Reading a minibinder's interface with a DUF2118 protein

The binder covers a stretch of a DUF2118 domain-containing protein from Thermoprotei where greasy and aromatic side chains on several strands lie near a helix bearing tyrosines, with charged residues around the edges. All structures here are models, and every change in binding is a computer's estimate that no experiment has checked.

Target sequence: MVFSTKPTEKVLRDLEEIAKYYGRTICFKEFEERPCSEVFGYLIRGDAATGITVCNERNNLCVEVQEGNTLEVVELEGNEVFFQVDIGDFVRRGSILAYIITGKGEVRSFRAHNEGYIVFIHEDPTARPMRYTLILGSGGVRVRELRGG

Starting binder, 79 residues: GSFARLIRRRRYRAPGMRVELRIYQVGPRRVALLVDVELPRPSEEARDLADAILRNTGRSLLRQGIAVVAVERTIRVVS

Folding the sequences together gives this model.
């Protein structure tokens, strides 16, 4: 039981890993930065999604939605939802998108029905239980580095 | 001195494993997160779940203005 009830030298070595929690999502329409709530509205409709770029500072990726795109709307909800994926990630059919936690702490996996890139993850701040909408792009999307030279 | 104080413990029920999150206060609005997993055989899913819990919990705390200054995950194979 040598547990350690407080952080130690290991704390200092873990700071870079923690930094990955802090990055923002930055949204664009036609090269102009726009509120991500507005951009989500275009993505959920689909017919206005061309020209949208969603950038993720956490993994240094941007997803660009091009003409001829194919987007899928995936909804999920739960008492707590712990995402396994982030914007810019590619997922295959059967990949775990999130762990859904019930009120009694039971963990269930929510898996992708189709492959694609994660274009956006939206949290509905008014829903109970918490509700999330993922936008997956299986065609007409391009991923690039946000900062990479 | 300054002891890390356990302020939250949450257990999760996942198939074939026991998972526990502990949050320690280590200063004003500063916490350390620990996830401990026990399971009968090594599993990539255990690491993925632990990381997802840490990452999502940490981001939630950040939105509340609470700094996460350390994370730790321990995966123990028990029989």
């Amino acid at each position: 039981m040598v547990f350690s009830t407080k952080p130690t030298e290991k704390v200092l070595r873990d700071l870079e890993e923690i930094a990955k929690y802090y990055g923002r999502t930055i949204c664009f329409k036609e090269f102009e930065e726009r509120p991500c709530s507005e951009v989500f509205g275009y993505l959920i409709r689909g017919d206005a999604a061309t020209g949208i770029t969603v950038c993720n500072e956490r993994n240094n990726l941007c997803v660009e939605v091009q003409e001829g795109n194919t987007l899928e709307v995936v909804e999920l909800e739960g008492n707590e939802v712990f995402f396994q994926v982030d914007i810019g990630d590619f997922v295959r059919r059967g990949s775990i998108l999130a762990y859904i936690i019930t009120g009694k702490g039971e963990v269930r996996s929510f898996r992708a029905h189709n492959e694609g890139y994660i274009v956006f993850i939206h949290e509905d701040p008014t829903a109970r239980p918490m509700r999330y909408t993922l936008i997956l792009g299986s065609g007409g999307v391009r991923v690039r580095e946000l900062r990479g030279g | 001195g300054s002891f890390a104080r356990l302020i939250r413990r949450r257990r999760y029920r996942a198939p074939g494993m026991r998972v526990e999150l502990r949050i320690y206060q280590v200063g004003p609005r500063r916490v350390a997160l620990l996830v401990d997993v026990e399971l009968p055989r090594p599993s990539e899913e255990a690491r993925d779940l632990a990381d997802a819990i840490l990452r999502n919990t940490g981001r939630s705390l950040l939105r509340q203005g609470i700094a996460v200054v350390a994370v730790e995950r321990t995966i123990r194979v028990v029989s």

Initially, the binder's first strand and its helix meet the target's F82, Y99, I101 and V107. The later part of that helix, the following loop and the fourth strand reach the target's I18, Y21 and Y22. Each candidate is made from the baseline, the best design so far, and compared with it. Mutations always refer to the binder.

1. What does L49F do to a helix position where leucine rests against the target's Y99 and V107? Computed binding goes down, and L49 stays. The phenylalanine keeps both partners and also reaches the target's I101. Elsewhere, binder R63 gains a salt bridge to target E123, while binder E45 loses one to target R111. These contacts do not settle the cause, though a rigid ring may fit the site less comfortably than leucine.

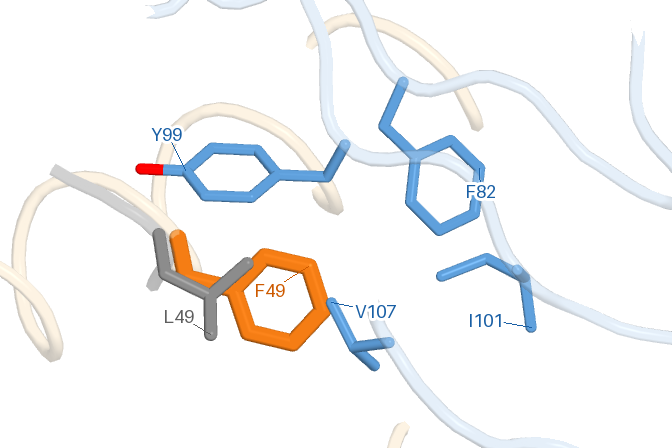
L49F beside target F82, Y99, I101 and V107, with the old side chain gray, the new one orange and target residues blue. Dashes in these pictures mark polar contacts in a single prediction; some don't hold up in repeat predictions, and the text doesn't count them.

2. How does L49A fare, shortening that same leucine beside target Y99 and V107 to a methyl group? The calculation strongly disfavors it, and the baseline stands. The model cannot place the binder reliably, so there are no new contacts to read. Alanine probably leaves a gap, which together with the phenylalanine result suggests a need for a medium-sized hydrophobic group.

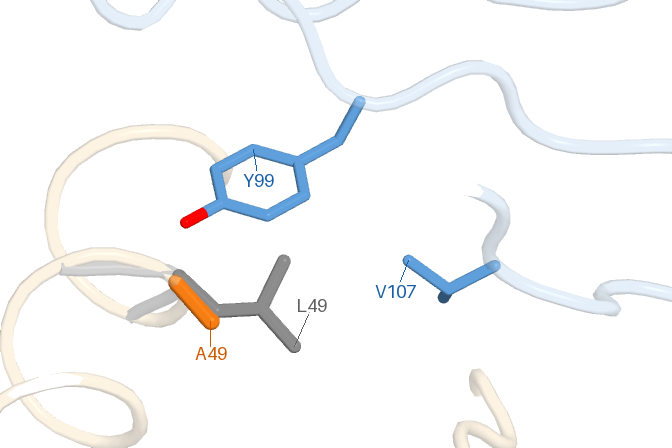
L49A, overlaid on the baseline's position, near target Y99 and V107.

3. Binder N56, on the helix, lies against target F82 and hydrogen bonds to the backbone of target F83, so what follows from N56I? Computed binding falls sharply, and asparagine is retained. No dependable arrangement of the complex emerges. Isoleucine is similar in size but has no polar group, and it would likely leave the target's backbone without its hydrogen-bond partner.

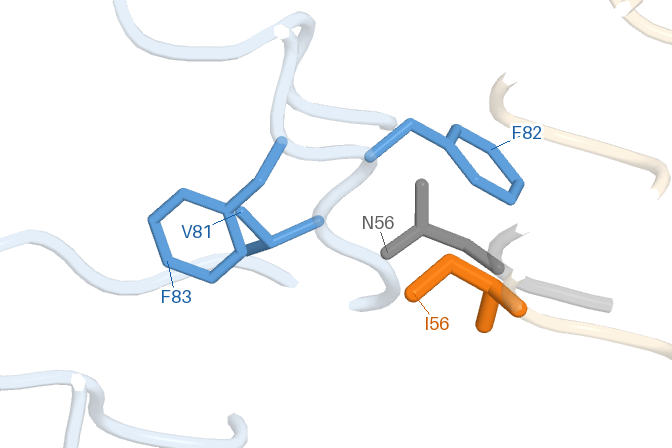
N56I near target V81, F82 and F83.

4. What about R59Y, replacing a helix arginine that touches target Y21 and sits close to the like-charged target R58? This candidate is disfavored by the calculation and set aside. The tyrosine only grazes Y21, the contact with R58 is gone, and the binder settles differently. The packing of arginine's long, flexible chain may be worth more than any relief from charge repulsion.

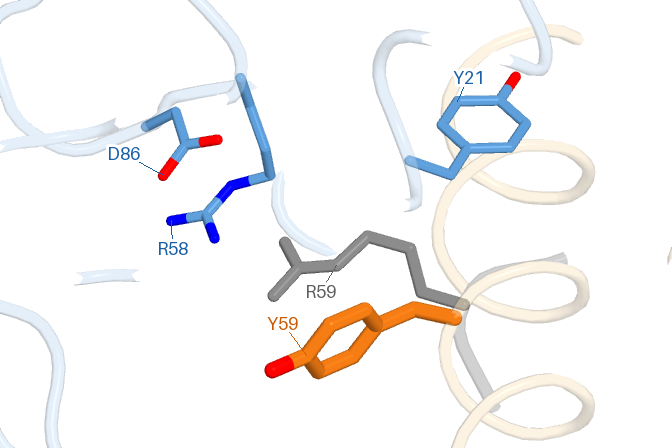
R59Y with target Y21, R58 and D86.

5. What happens with D48S and N56H together, given that helix residue D48 touches target Q84 and N56 engages target F82 and F83? Computed binding goes down, and neither is kept. S48 hydrogen bonds to target Q84 and Y99, while H56 stays against F82 but lacks the bond to F83. The binder moves, bringing its E45 to target I96 and its E72 into a salt bridge with target K10. The missing backbone bond would fit the N56I result, but the two mutations cannot be judged separately.

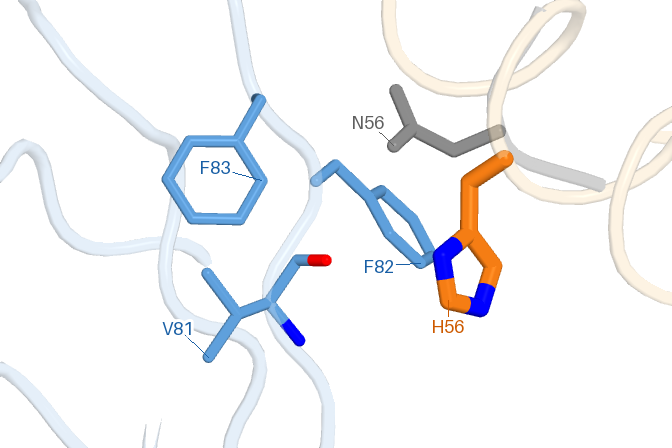
N56H near target V81, F82 and F83.

6. How does the design respond to A4G and L62A, which trim a loop alanine touching target K6 and a helix leucine touching target Y22? Computed binding goes up, and the pair enters the baseline. G4 has no lasting contact with the target, A62 still meets Y22, and the salt bridge from binder E45 to target R111 disappears. A smaller residue at 62 might let the helix sit more snugly, although either mutation could be responsible.

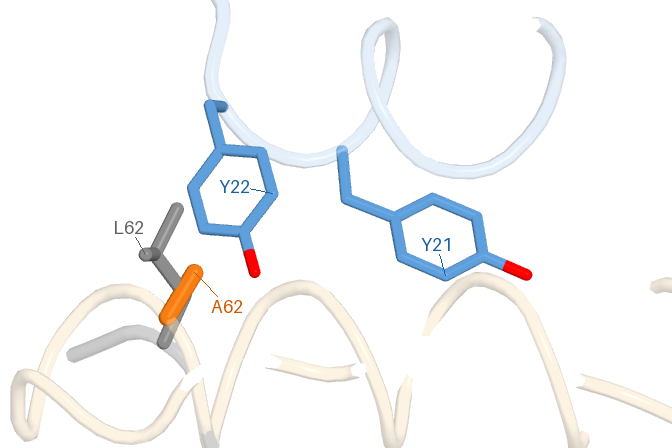
L62A beside target Y21 and Y22.

7. Binder R55 leans on target Y21 and hydrogen bonds to the backbone of target F83, while A62 meets target Y22, so where do R55G and A62S lead? The pair is heavily disfavored by the calculation and dropped. S62 preserves the Y22 contact, but G55 only brushes Y21 and has no side chain to bond with F83. Glycine also tends to loosen helices. Position 55 is therefore the likelier cause, though the serine may contribute.

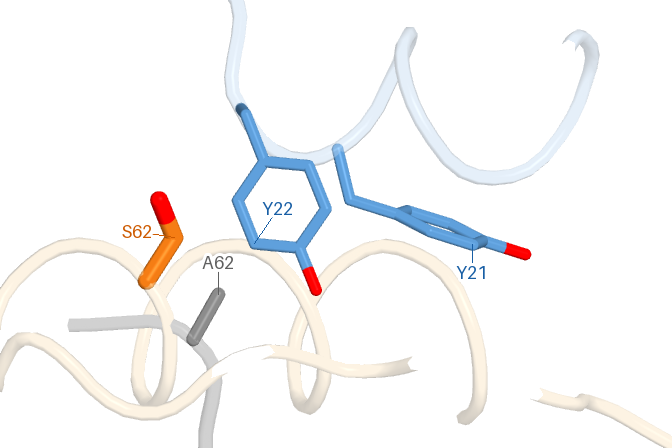
A62S beside target Y21 and Y22.

8. In this baseline, binder R59 touches target Y21 and R58 and also forms a salt bridge with target D86; what does R59V make of that? Computed binding declines, so arginine remains. Valine makes only glancing contact with Y21, and binder V71 loses touch with target I18. A short, uncharged side chain apparently cannot replace arginine's reach or its pairing with the aspartate.

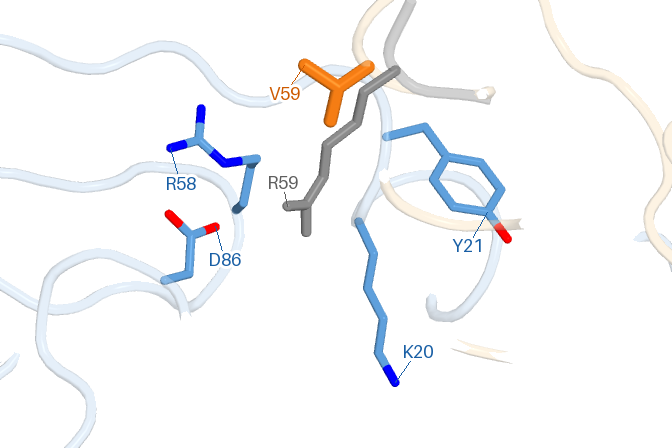
R59V with target K20, Y21, R58 and D86.

9. What comes of Y12S on the binder's first strand, where tyrosine nestles among target F82, I101 and V107? Computed binding drops steeply, and the baseline is unchanged. The model finds no trustworthy placement for the binder. Serine retains a hydroxyl but gives up the ring, suggesting that broad aromatic coverage of this hydrophobic patch helps anchor the complex.

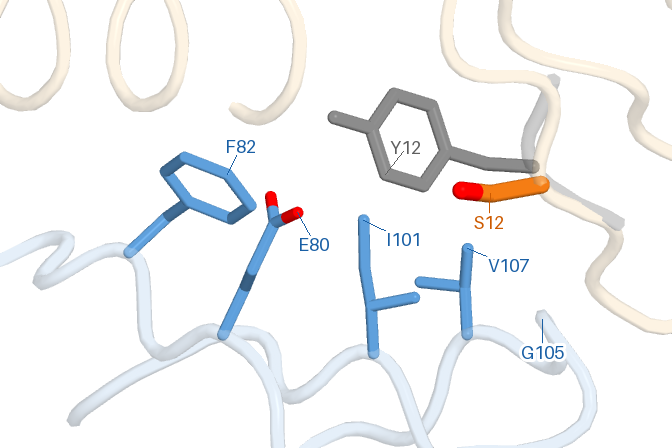
Y12S near target E80, F82, I101, G105 and V107.

10. What if L49K, at the leucine against target Y99 and V107, is combined with V69E, at a loop valine that skims target L15 and I18? The calculation disfavors this by a wide margin, and both are discarded. The binder's position becomes uncertain. Each mutation puts a charge beside greasy target residues, where shedding water would be costly. That fits the earlier results at 49, but the blame cannot be divided.

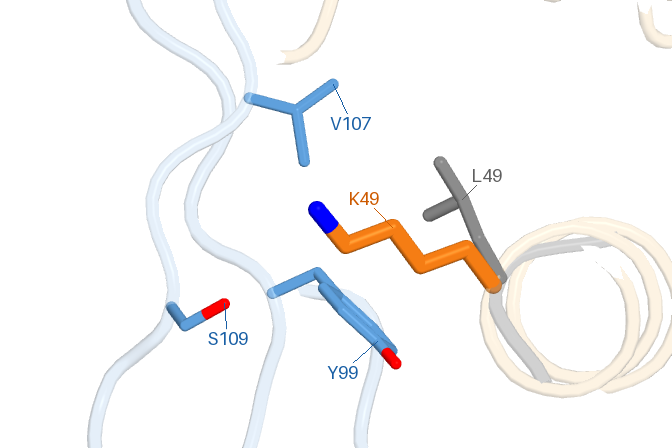
L49K, overlaid on the baseline's position, near target Y99, V107 and S109.

11. Binder Q25, on the second strand, has no persistent contact with the target, so what does Q25E do? It is favored by the calculation and joins the baseline. E25 also stays clear of the target, while binder R73 gains a salt bridge to target E9. The effect is presumably indirect, perhaps because a negative charge steadies this arginine-rich binder, but the contacts do not establish that.

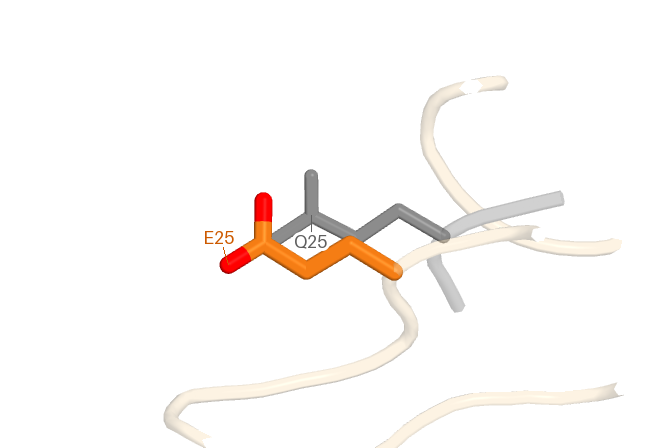
Q25E, with no target residue close enough to draw.

12. And V26T, at the neighboring strand position, where valine likewise makes no regular contact with the target? Computed binding goes down, and valine stays. Threonine does not engage the target either, and binder R47 no longer rests against target E9. The interface offers little explanation, though a hydroxyl in place of a methyl could disturb the binder's own packing.

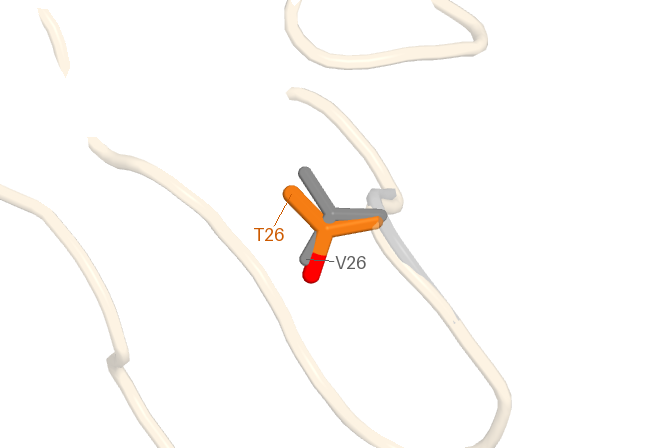
V26T, with no target residue close enough to draw.

13. What is the effect of V71S on the fourth strand, where valine touches target R13, I18 and Y21 and shares a backbone hydrogen bond with that R13? The candidate is disfavored by the calculation and not adopted. Serine only just reaches I18, the backbone bond is lost, and the binder slides, breaking the salt bridges from its R47 and R73 to target E9. Valine's branched, greasy side chain probably holds this strand in place against the target.

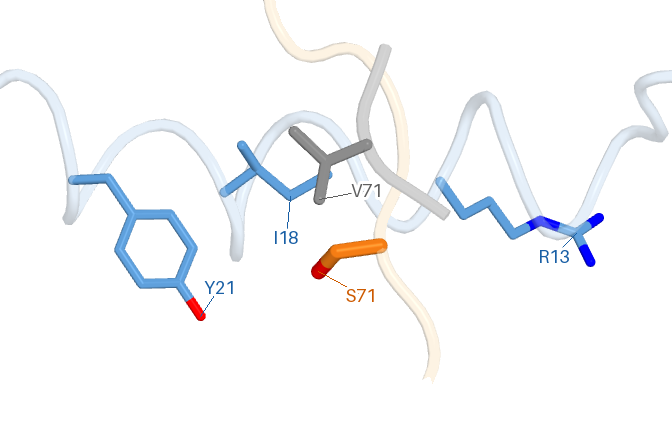
V71S with target R13, I18 and Y21.

14. Next door, binder A70 lightly brushes target I18, so how does A70E turn out? Computed binding decreases, and alanine is kept. The glutamate forms a salt bridge with target R13, and binder R73 no longer sits near that like charge. However, binder R47 loses its packing with target E9, and binder V68 parts from target I18. An exposed ion pair may be too little to repay the disturbed fit.

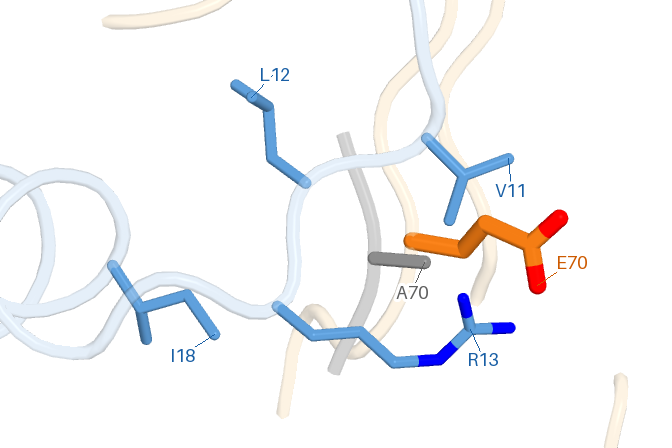
A70E near target V11, L12, R13 and I18.

15. What do A14G and D51Y bring, when first-strand A14 touches target V107 and helix residue D51 forms a salt bridge with target R13? Together they lower computed binding, leaving the baseline as it is. G14 scarcely meets V107, and Y51 trades the salt bridge for a faint touch on target E17. The binder repositions, its Y12 and N56 gaining contact with target E80 and F83, respectively, while its R47 and R73 let go of target E9. Either the lost methyl or the lost charge could account for the decline.

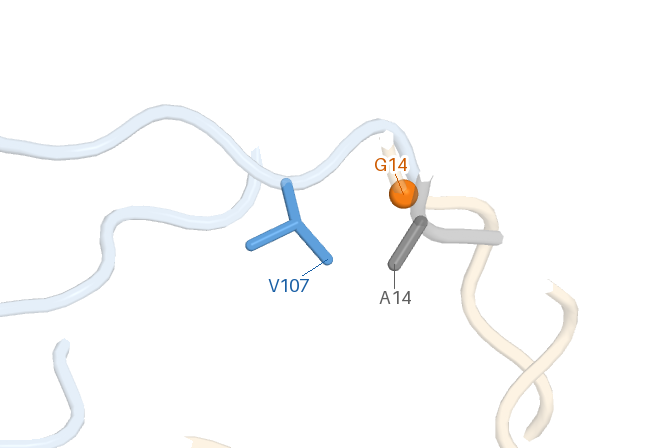
A14G beside target V107.

16. Binder R59 now lies against target Y21 and R58 and hydrogen bonds to the backbone of Y21; what does R59F do here? Computed binding goes far down, and arginine stays. Phenylalanine touches Y21 but cannot make the hydrogen bond. Binder V71 also loses its backbone bond to target R13, and binder R47 and V68 lose packing with target E9 and I18, respectively. Taken with tyrosine and valine, this suggests that the site rewards length and a charged, hydrogen-bonding tip.

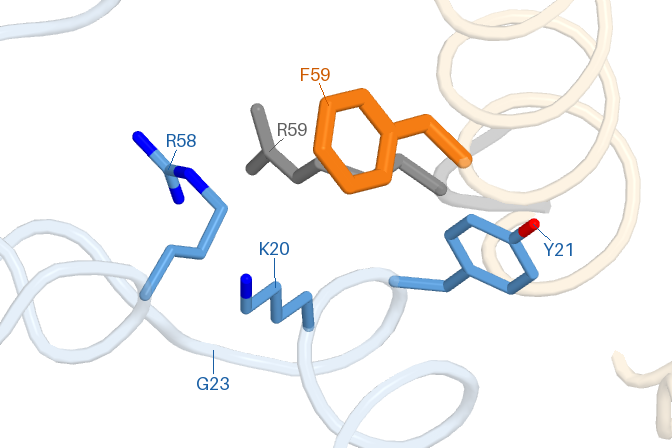
R59F with target K20, Y21, G23 and R58.

17. What about L61Y, at a helix leucine with no consistent target contact? The calculation favors it, and it becomes part of the baseline. Y61 stays off the target too, but binder Y12 gains contact with target E80 and binder N56 with target F83, while the salt bridge from binder R63 to target E123 goes. The ring may adjust how the helix sits within the binder, though the contacts leave the cause open.

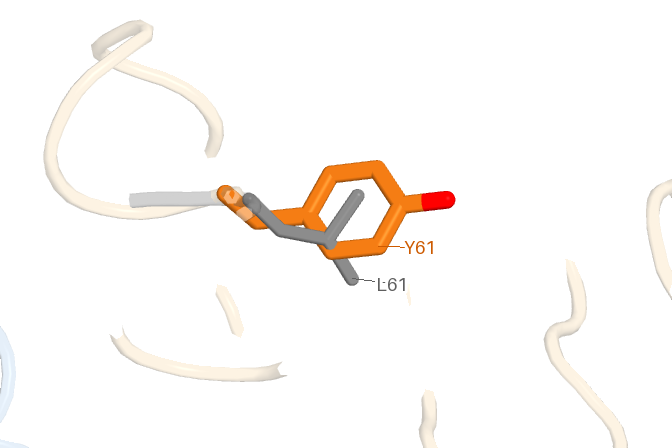
L61Y, with no target residue close enough to draw.

18. How do A14F and V71Y fare, enlarging the alanine against target V107 and the valine that touches target R13, I18 and Y21 and bonds to the R13 backbone? Computed binding falls a long way, and neither is carried forward. F14 still meets V107. Y71 touches target V11 and Y21 and hydrogen bonds to target E17, but gives up R13 and I18. Binder Y12, L49 and D51 lose their links to target E80, V107 and R13, respectively. One or both rings probably crowd the interface.

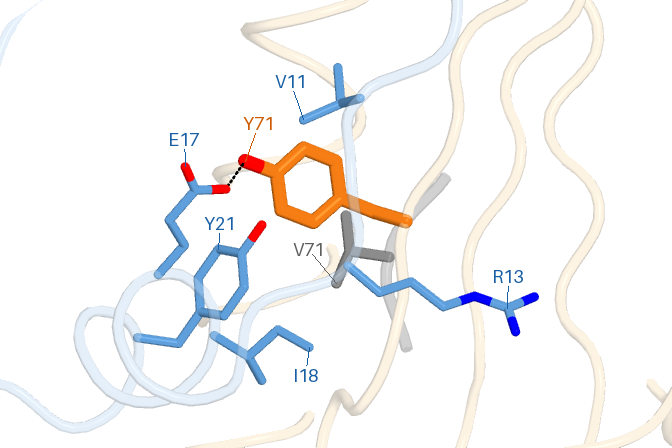
V71Y among target V11, R13, E17, I18 and Y21.

The best design overall is candidate 17, carrying A4G, Q25E, L61Y and L62A. Its computed binding is far above that of the starting binder, and its interface is modelled with confidence.

Final binder: GSFGRLIRRRRYRAPGMRVELRIYEVGPRRVALLVDVELPRPSEEARDLADAILRNTGRSYARQGIAVVAVERTIRVVS

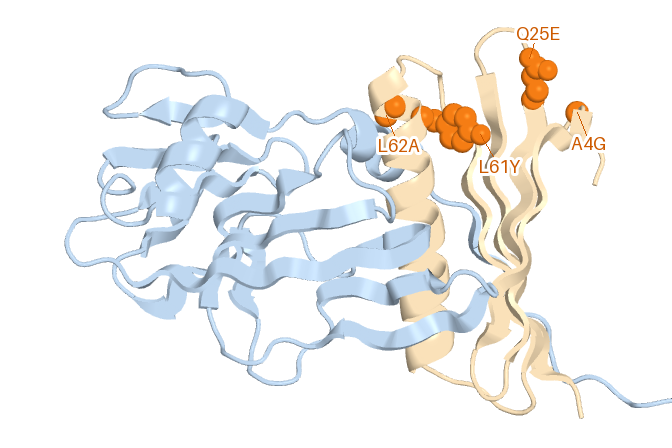
The whole final complex, with the target pale blue, the binder pale orange and side chains that differ from the start as orange spheres.

For the target's hydrophobic patch of F82, Y99, I101 and V107, the predictions favor an aromatic ring at binder position 12 and a leucine-sized group at 49. The backbone of target F83 is served by binder N56 and, on less direct evidence, R55. Arginine is preferred at 59, near target Y21, R58 and D86. Valine suits 71 against target I18 and Y21, and alanine is accommodated at 62 beside target Y22. Backbone hydrogen bonds extend the modelled interface, from binder R13 to target G105 and V107, and from the fourth strand to target K6, E9, V11 and R13.

The predictions argue against shrinking the hydrophobic anchors, removing polar partners from the target's backbone, or replacing R59 merely to avoid a like charge. Less certainly, they disfavor charges beside greasy surfaces and bulky rings at 14 and 71 together. A new salt bridge or an extra contact is no guarantee of better computed binding, and positions off the interface, such as 25, 26 and 61, can move it either way.